Side chains at the interface of a minibinder and a bacterial dehydratase

The target is a putative pterin-4-alpha-carbinolamine dehydratase from bacteria. Its binding site combines a loop rich in threonine and lysine with a helical surface carrying charged and aromatic side chains.

Target sequence: MSELKEKHCTPCKKETTPLNAEEIKHFKKKINEDWKVVDDKKIRKSFSVKDFNAAIAFAQKIAVLADEEDHHPDLGVHYGSVEVEISTHNIGGLSPNDFILAAKIDAI

The binder has 93 residues and meets this site mainly through its beta strands.

Starting sequence: QRSVLKLADDVIVRLVLRDKNRAMLRFIFDNDDTAEFYINYEKDELLAIVFDNGEDSEGRAEVRDGRAYVYVRIDDEERNVDIDFDELTFTIQ

Computed backbone of the complex, before any changes:
């Protein structure tokens, strides 16, 4: 039995082919249903929090995970929410790493 | 661009042809473990095998004459794939 949150991100070679729609569908089933796939190149989810201080604190927890995995999202920090967007920039699309990080963020 | 994907029971297999007679064959197993084989089919050369789970994994490929015979095992899951690079197709055994 495997869960994505227990896996670790591995460096993508620049020659790595991004996941296609069918491969994305496989990994999408393994993360929270509120994550949305954008143009087959990114995944995005908004997390509701109490206020701005809570948003900063949540973003800092994400930063710790991202540094541990050496895989970093784009964050939008707002009063009451944090928007998280993940992609694998050096291949121009999605890799399993994006879904691993998403699963770890879901478990915060 | 030139890509073939097949679903075989509990595994996704995708072959992608790239520039300079290079190919990538990717396996995604139901437990999300992956294996990727990188081949130069003009030079009959297996360039690399990449596993995202290094424990109890094995892979090999015999590349010759416009074809490749690929074996992969992760834990108790194993597959054989016969690739035809001229026809851009493969058979999962």
């Amino acid at each position: 039995m495997s869960e994505l949150k227990e896996k670790h991100c591995t460096p993508c070679k620049k020659e790595t082919t991004p996941l296609n729609a069918e491969e994305i569908k496989h990994f999408k089933k393994k993360i929270n249903e509120d994550w949305k796939v954008v143009d087959d190149k990114k995944i995005r989810k908004s997390f509701s929090v109490k206020d701005f201080n809570a948003a900063i604190a949540f973003a800092q927890k994400i930063a710790v995970l991202a540094d541990e995995e050496d895989h970093h999202p784009d964050l939008g920090v707002h009063y009451g929410s944090v928007e998280v967007e993940i992609s694998t920039h050096n291949i121009g699309g999605l890799s399993p790493n994006d879904f691993i990080l998403a699963a770890k963020i879901d478990a915060i | 661009q030139r890509s073939v994907l097949k679903l075989a029971d509990d595994v996704i297999v995708r072959l992608v042809l790239r520039d300079k007679n290079r190919a990538m064959l990717r396996f995604i197993f139901d437990n999300d473990d992956t294996a990727e084989f990188y081949i130069n089919y003009e030079k009959d050369e297996l360039l690399a095998i990449v596993f995202d789970n290094g424990e109890d994994s094995e892979g090999r490929a015999e590349v010759r004459d416009g074809r490749a015979y690929v074996y992969v095992r992760i834990d108790d899951e194993e597959r054989n794939v016969d690739i035809d690079f001229d026809e851009l197709t493969f058979t999962i055994q």

Every verdict on binding, like every structure, comes from computation and not from measurement. Each design is made from the best one so far, called the reference, and is compared with it. The starting sequence is the first reference.

1. Problem: Are the binder mutations R26Y and D30L likely to strengthen binding? Solution: No, they are predicted to weaken it greatly. In the reference, binder R26 on strand 3 forms a salt bridge with target E23 and a hydrogen bond to the backbone of target T17, while the backbone of binder loop residue D30 bonds to target K30. The design cannot be placed reliably on the target, and the effects of the two mutations cannot be separated.

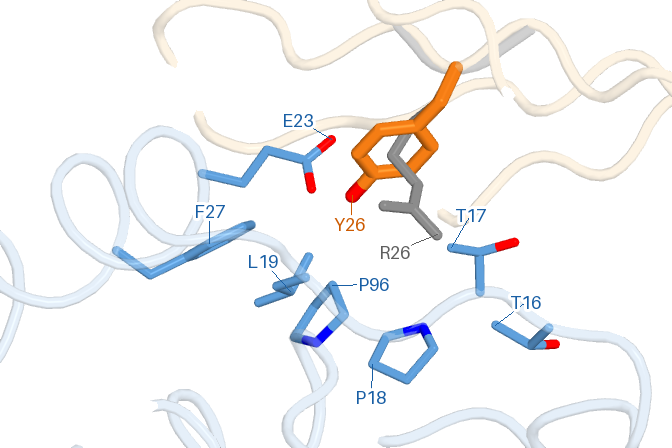
R26Y laid onto the reference pose near target T17, L19 and E23, with the old side chain gray, the new one orange and target residues blue. In every panel, a dashed line is a polar contact in that particular model; a bond that most other predictions lack is treated as absent in the text.

2. Problem: Does I28R tend to improve or spoil binding? Solution: It seems to do neither in the prediction. Binder I28, on strand 3, rests against target E23, H26 and F27, a partly aromatic patch suited to a nonpolar side chain. With arginine there, the binder sits differently and the position has no lasting contact. The contacts do not explain why the ranking holds.

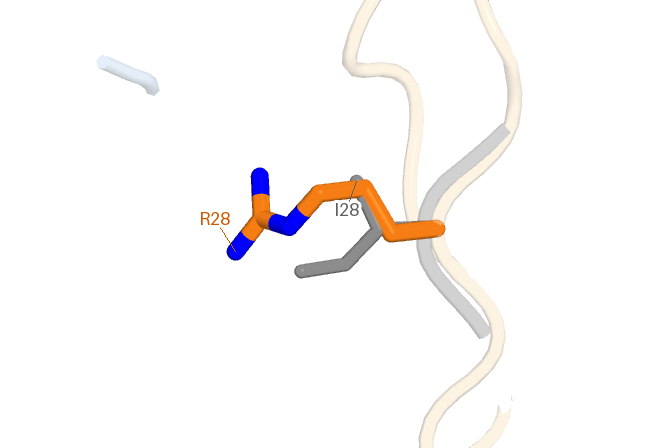
I28R with the old binder laid onto the new pose and no target residue near enough to draw.

3. Problem: How should the design with R26K and I28A rank against the reference? Solution: Below it in predicted binding. The pose changes, and these strand 3 positions lose their hold on target T17, E23, H26 and F27. Lysine keeps the charge but offers fewer hydrogen bonds than arginine, and alanine covers less surface than isoleucine. Either could contribute.

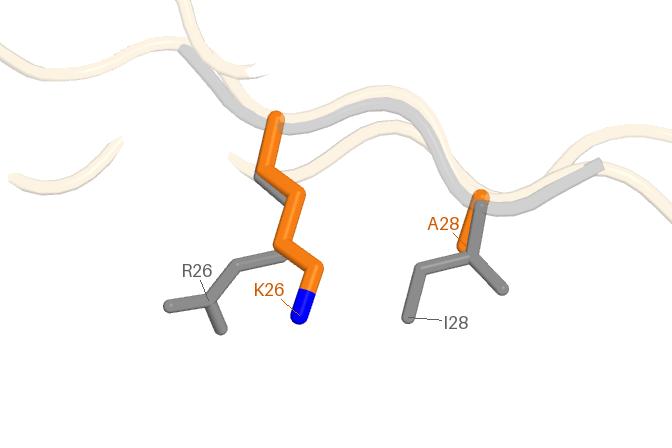
R26K and I28A with the old binder laid onto the new pose and no target residue in range.

4. Problem: Are R18G and D33P likely to strengthen binding? Solution: No, a large loss is predicted. Binder R18 on strand 2 hydrogen-bonds to target T17, and binder D33 on strand 4 makes a salt bridge with target K7. After mutation, no dependable pose emerges. Glycine and proline remove those polar groups, and both tend to destabilize strands, so the sheet itself may suffer.

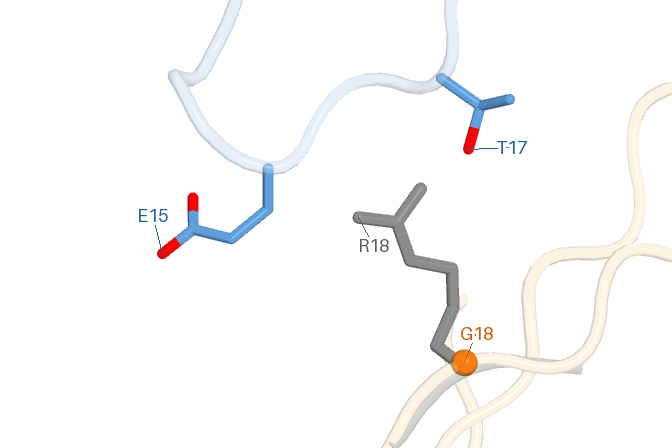
R18G laid onto the reference pose beside target E15 and T17.

5. Problem: Does A48W tend to improve or spoil binding? Solution: It is predicted to spoil it. Binder A48, on strand 5, only grazes target K13. Tryptophan lies against target C9, P11, T16, I91, S95 and P96 and bonds to the backbone of target T17, but in a different pose. The bulky ring may not fit the original arrangement, and extra contacts at one residue need not improve the whole interface.

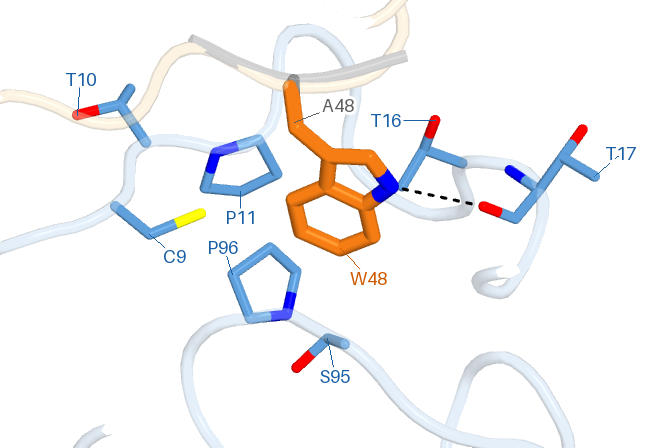
A48W with the old binder laid onto the new pose, near target C9, P11, T16, T17 and P96.

6. Problem: How should R26P rank against the reference? Solution: Far below it in predicted binding. Proline cannot reproduce arginine's bonds to target T17 and E23, and the model finds no trustworthy placement. Proline also lacks the backbone NH used in strand pairing, so it may distort binder strand 3.

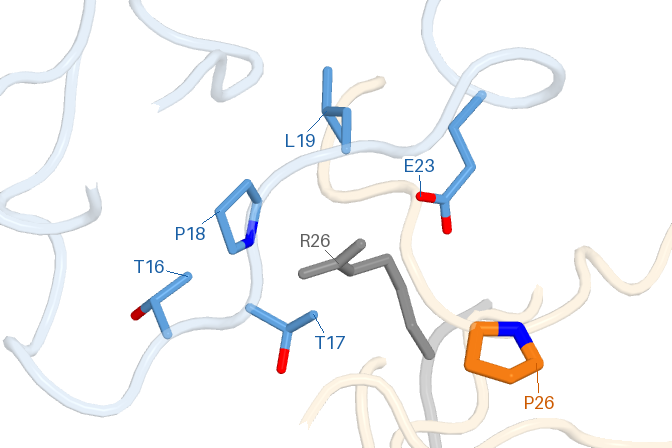
R26P laid onto the reference pose near target T17, P18, L19 and E23.

7. Problem: Is R26E likely to strengthen binding? Solution: No, it is predicted to be about neutral. Glutamate reverses the charge that faces target E23, the binder adopts another pose, and the position loses its bonds to target T17 and E23. Losing those bonds is therefore not always costly, which suggests that backbone disruption matters in R26P.

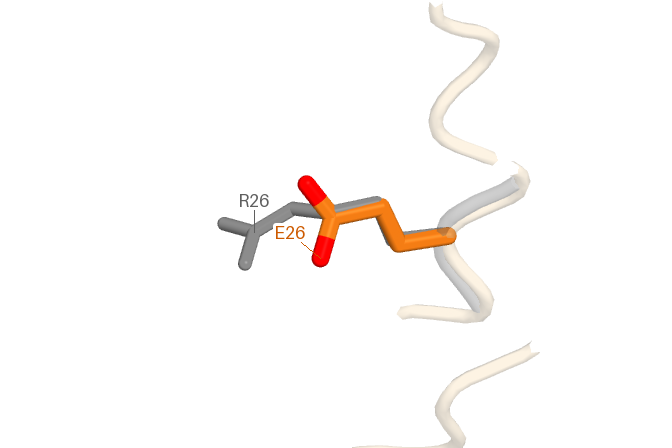
R26E with the old binder laid onto the new pose and no target residue close enough to show.

8. Problem: Does T34V tend to improve or spoil binding? Solution: It is predicted to improve it. Binder T34, on strand 4, has no consistent partner, whereas valine brushes target F27 and P96. Exchanging a hydroxyl for a methyl keeps the branched shape and probably suits these nonpolar neighbors better, although the contact is light. T34V is carried forward.

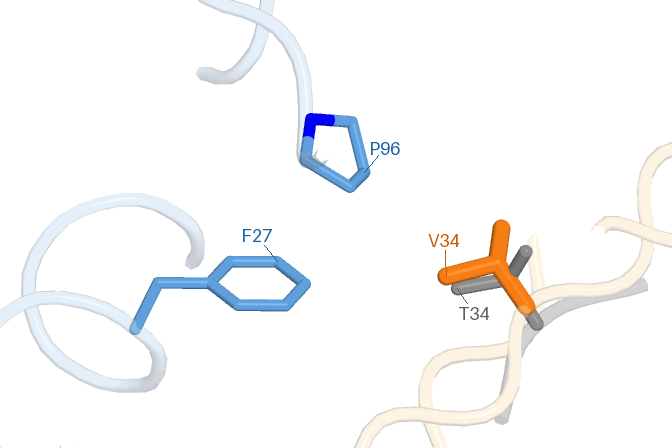
T34V beside target F27 and P96.

9. Problem: How should the design with V16A, N31Q and D32E rank? Solution: Far below the reference in predicted binding. Binder D32, on strand 4, nestles among target L4, K7, F27 and K30, with a hydrogen bond to target H26 and a salt bridge to target K30. Binder V16 only skims target T17, as binder N31 does target S2 and K7. All three positions disengage in a changed pose. Glutamate may be too long for the aspartate's niche, but D32E is not tested alone.

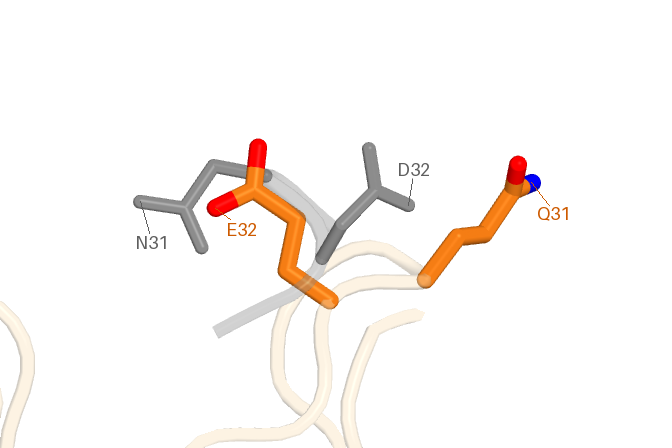
D32E and N31Q with the old binder laid onto the new pose and no target residue in range.

10. Problem: Is Y38F likely to strengthen binding? Solution: Yes, a gain is predicted. Binder Y38, on strand 4, hardly reaches target T16, while phenylalanine settles against target K13, E15 and T16. Dropping the hydroxyl may let the ring lie closer to this loop. Elsewhere, binder M24 gains packing and binder E36 a hydrogen bond with target T16, and binder V34 closes on target P96. Y38F joins the reference.

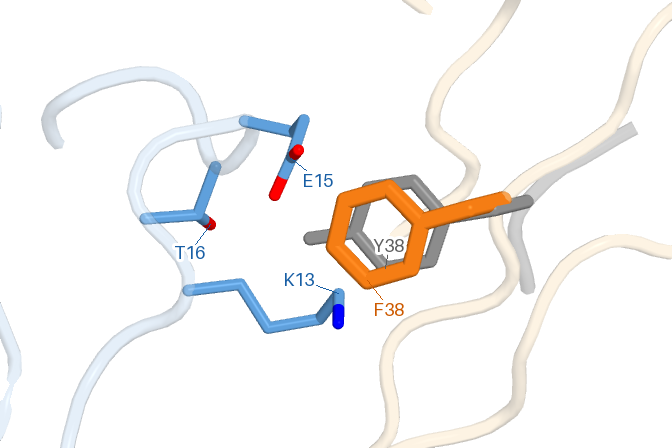
Y38F beside target K13, E15 and T16.

11. Problem: Do R14N and D52I together tend to improve or spoil binding? Solution: They are predicted to spoil it badly. Binder R14, on strand 2, bonds to the backbone of target P18, touches target N20 and pairs with target E23. The shorter, neutral asparagine only leans on E23. On strand 5, D52I gives up a salt bridge to target K7 and finds no stable replacement. Nearby contacts also rearrange, with binder R18 losing its bond to target T17 and binder F51 reaching target K13. Neither mutation can be blamed alone.

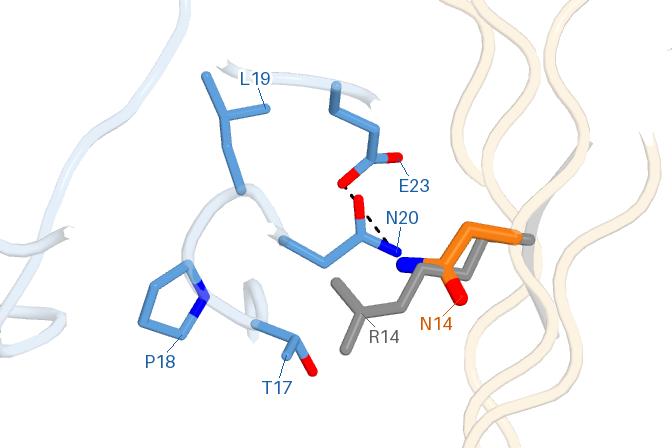
R14N near target P18, N20 and E23.

12. Problem: How should V16L rank against the reference? Solution: Far below it in predicted binding. On strand 2, leucine turns a faint contact with target T17 into a fuller one, and binder D52 and N53 gain contacts with target T10 and K7, respectively. However, binder M24 comes away from target T16. The larger side chain may crowd its neighbors, though the contacts hardly account for so large a drop.

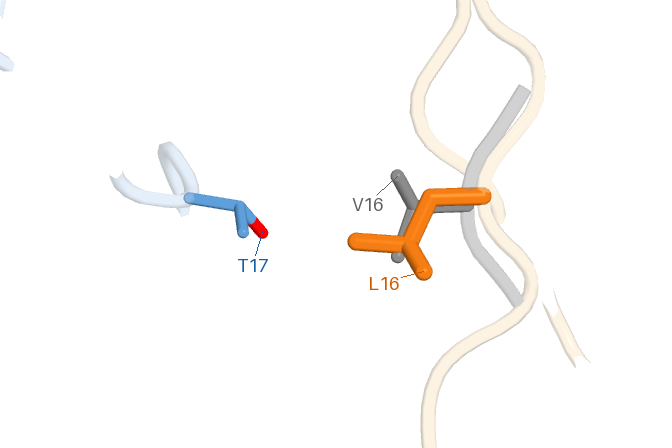
V16L beside target T17.

13. Problem: Are R18Q and A48D likely to strengthen binding? Solution: Yes, the prediction improves. At binder position 18, glutamine preserves arginine's hydrogen bonds to target T17 and the backbone of target E15. At binder position 48, aspartate turns a glancing contact with target K13 into a salt bridge. That charge pairing is a plausible source of the gain, but it is not isolated. Both mutations are carried forward.

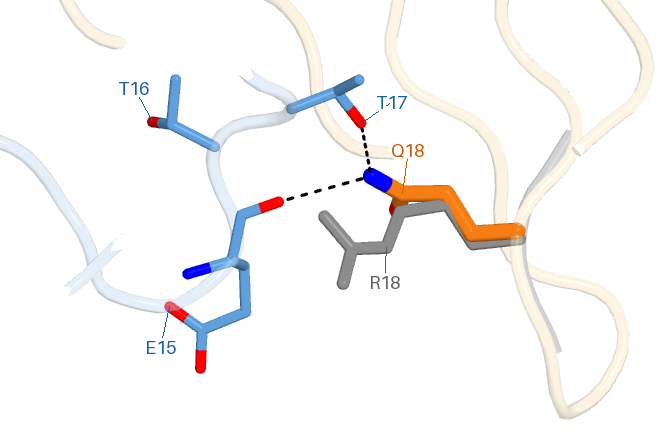
R18Q beside target E15, T16 and T17.

14. Problem: Do I12V, M24I and D48L tend to improve or spoil binding? Solution: They are expected to spoil it. Binder I12, on strand 2, rests on target H26, which the smaller valine scarcely reaches. Binder M24, on strand 3, spans target T16 and T17, while isoleucine covers only T16. Binder L48 still touches target K13 but cannot pair with its charge. Binder Q18 also loses its bond to target T17. These losses apparently outweigh new contacts from binder R26 and N31.

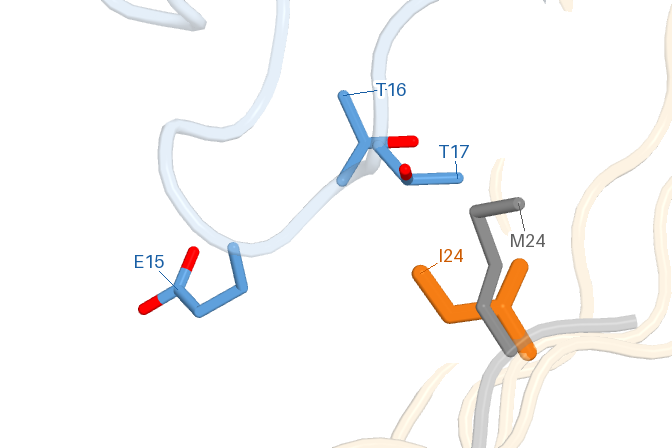
M24I near target E15, T16 and T17.

15. Problem: How should the design with L7K, D52I and E77R rank? Solution: Above the reference in predicted binding. On strand 1, binder L7 has no regular partner, but lysine forms a salt bridge with target E22. Binder D52 only grazes target K7 and T10 in this reference, whereas isoleucine fits against target T10 and P96. Binder position 77 stays off the interface. Binder N31 and N53 gain hydrogen bonds to target K7 and H8, respectively, while binder E36 loses its bond to target T16. Charge pairing and nonpolar packing may both help, and all three mutations are kept.

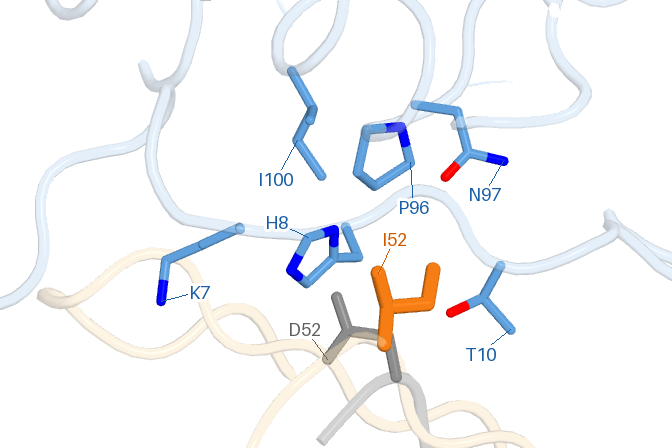
D52I near target K7, H8, T10 and P96.

16. Problem: Are R14N and V50N likely to strengthen binding? Solution: No, they are predicted to be about neutral. Binder N14 replaces the salt bridge to target E23 with a hydrogen bond, and binder R26 takes over the bond to the backbone of target P18. On strand 5, binder N50 lies against target K13 as valine does. This design contains both mutations of design 11 without the steep loss, so their effect seems to depend on the surrounding sequence. The reference is unchanged.

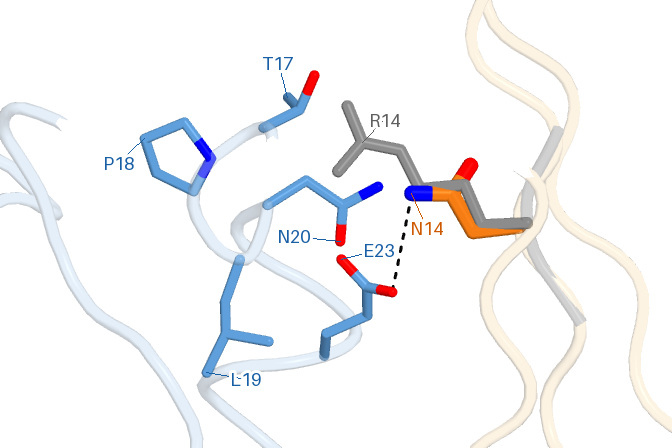
R14N beside target P18, N20 and E23.

17. Problem: Do the binder mutations K7V, R64E and T89S tend to improve or spoil binding? Solution: They seem to do neither in the prediction. Valine at binder position 7 loses the packing and salt bridge with target E22, while binder positions 64 and 89 have no steady partner before or after. This suggests that the bridge adds little, as is common for ion pairs exposed to water. These mutations are not kept.

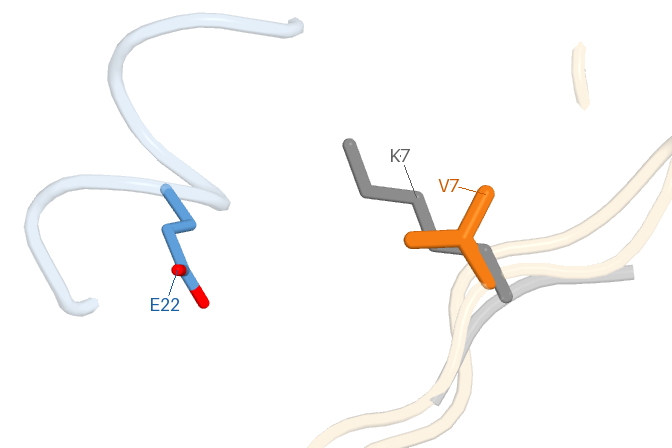
Binder mutation K7V beside target E22.

18. Problem: How should I12K rank against the reference? Solution: Below it in predicted binding. Isoleucine on binder strand 2 lies against target H26, whereas lysine hydrogen-bonds to it, and binder K7 loses its packing against target E22. A flexible, charged side chain is probably a poor substitute for nonpolar contact with this ring.

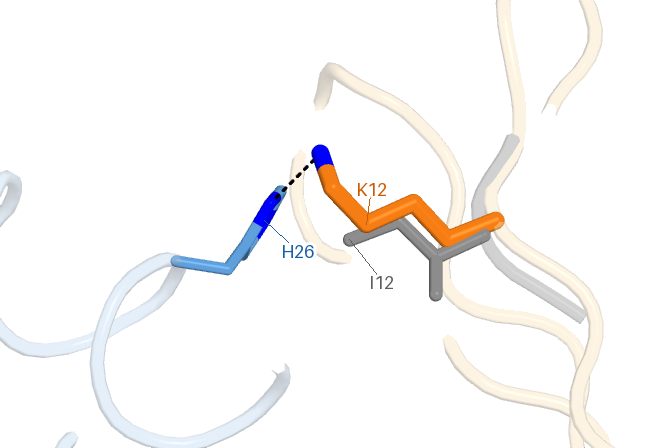
I12K beside target H26.

The best overall is design 15, which carries L7K, R18Q, T34V, Y38F, A48D, D52I and E77R. Its predicted binding ranks far above that of the start, and its interface is modelled with confidence.

Final sequence: QRSVLKKADDVIVRLVLQDKNRAMLRFIFDNDDVAEFFINYEKDELLDIVFINGEDSEGRAEVRDGRAYVYVRIDDRERNVDIDFDELTFTIQ

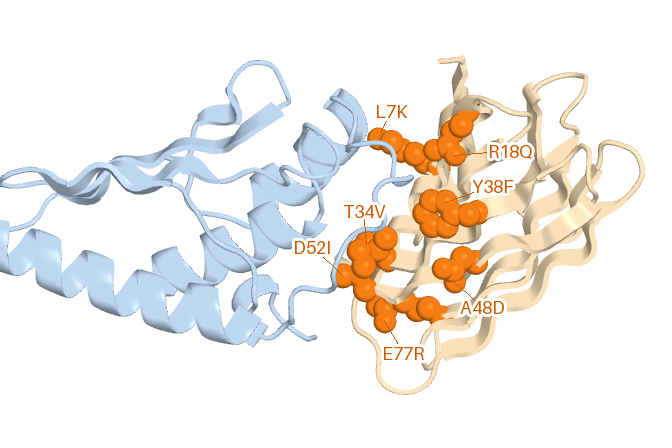
The whole final complex, with the target pale blue, the binder pale orange and side chains that differ from the start as orange spheres.

Along the target's helical surface, the predictions favor nonpolar packing flanked by complementary charges. Binder I12 and I28 cover the patch around target H26 and F27, and binder R14 and R26 link target E23 to the adjoining loop backbone. Binder D32 and D33 pair with target K30 and K7, respectively. Some replacements at binder positions 14, 26 and 28 rank level, but at 26 and 28 they change the pose. The salt bridge to target E22 appears optional.

Around the target's loop and P96, the predictions favor valine at binder position 34 and phenylalanine at 38, each supported by a single mutation. Glutamine at binder position 18 for hydrogen bonding, isoleucine at 52 for packing and aspartate at 48 opposite target K13 are favored only as parts of combinations. Binder V16 and M24 complete the contact with target T16 and T17.

The predictions disfavor proline in the binder's contacting strands, extra bulk such as leucine at 16 or tryptophan at 48, and lysine at 12. They also suggest caution around the closely surrounded binder D32.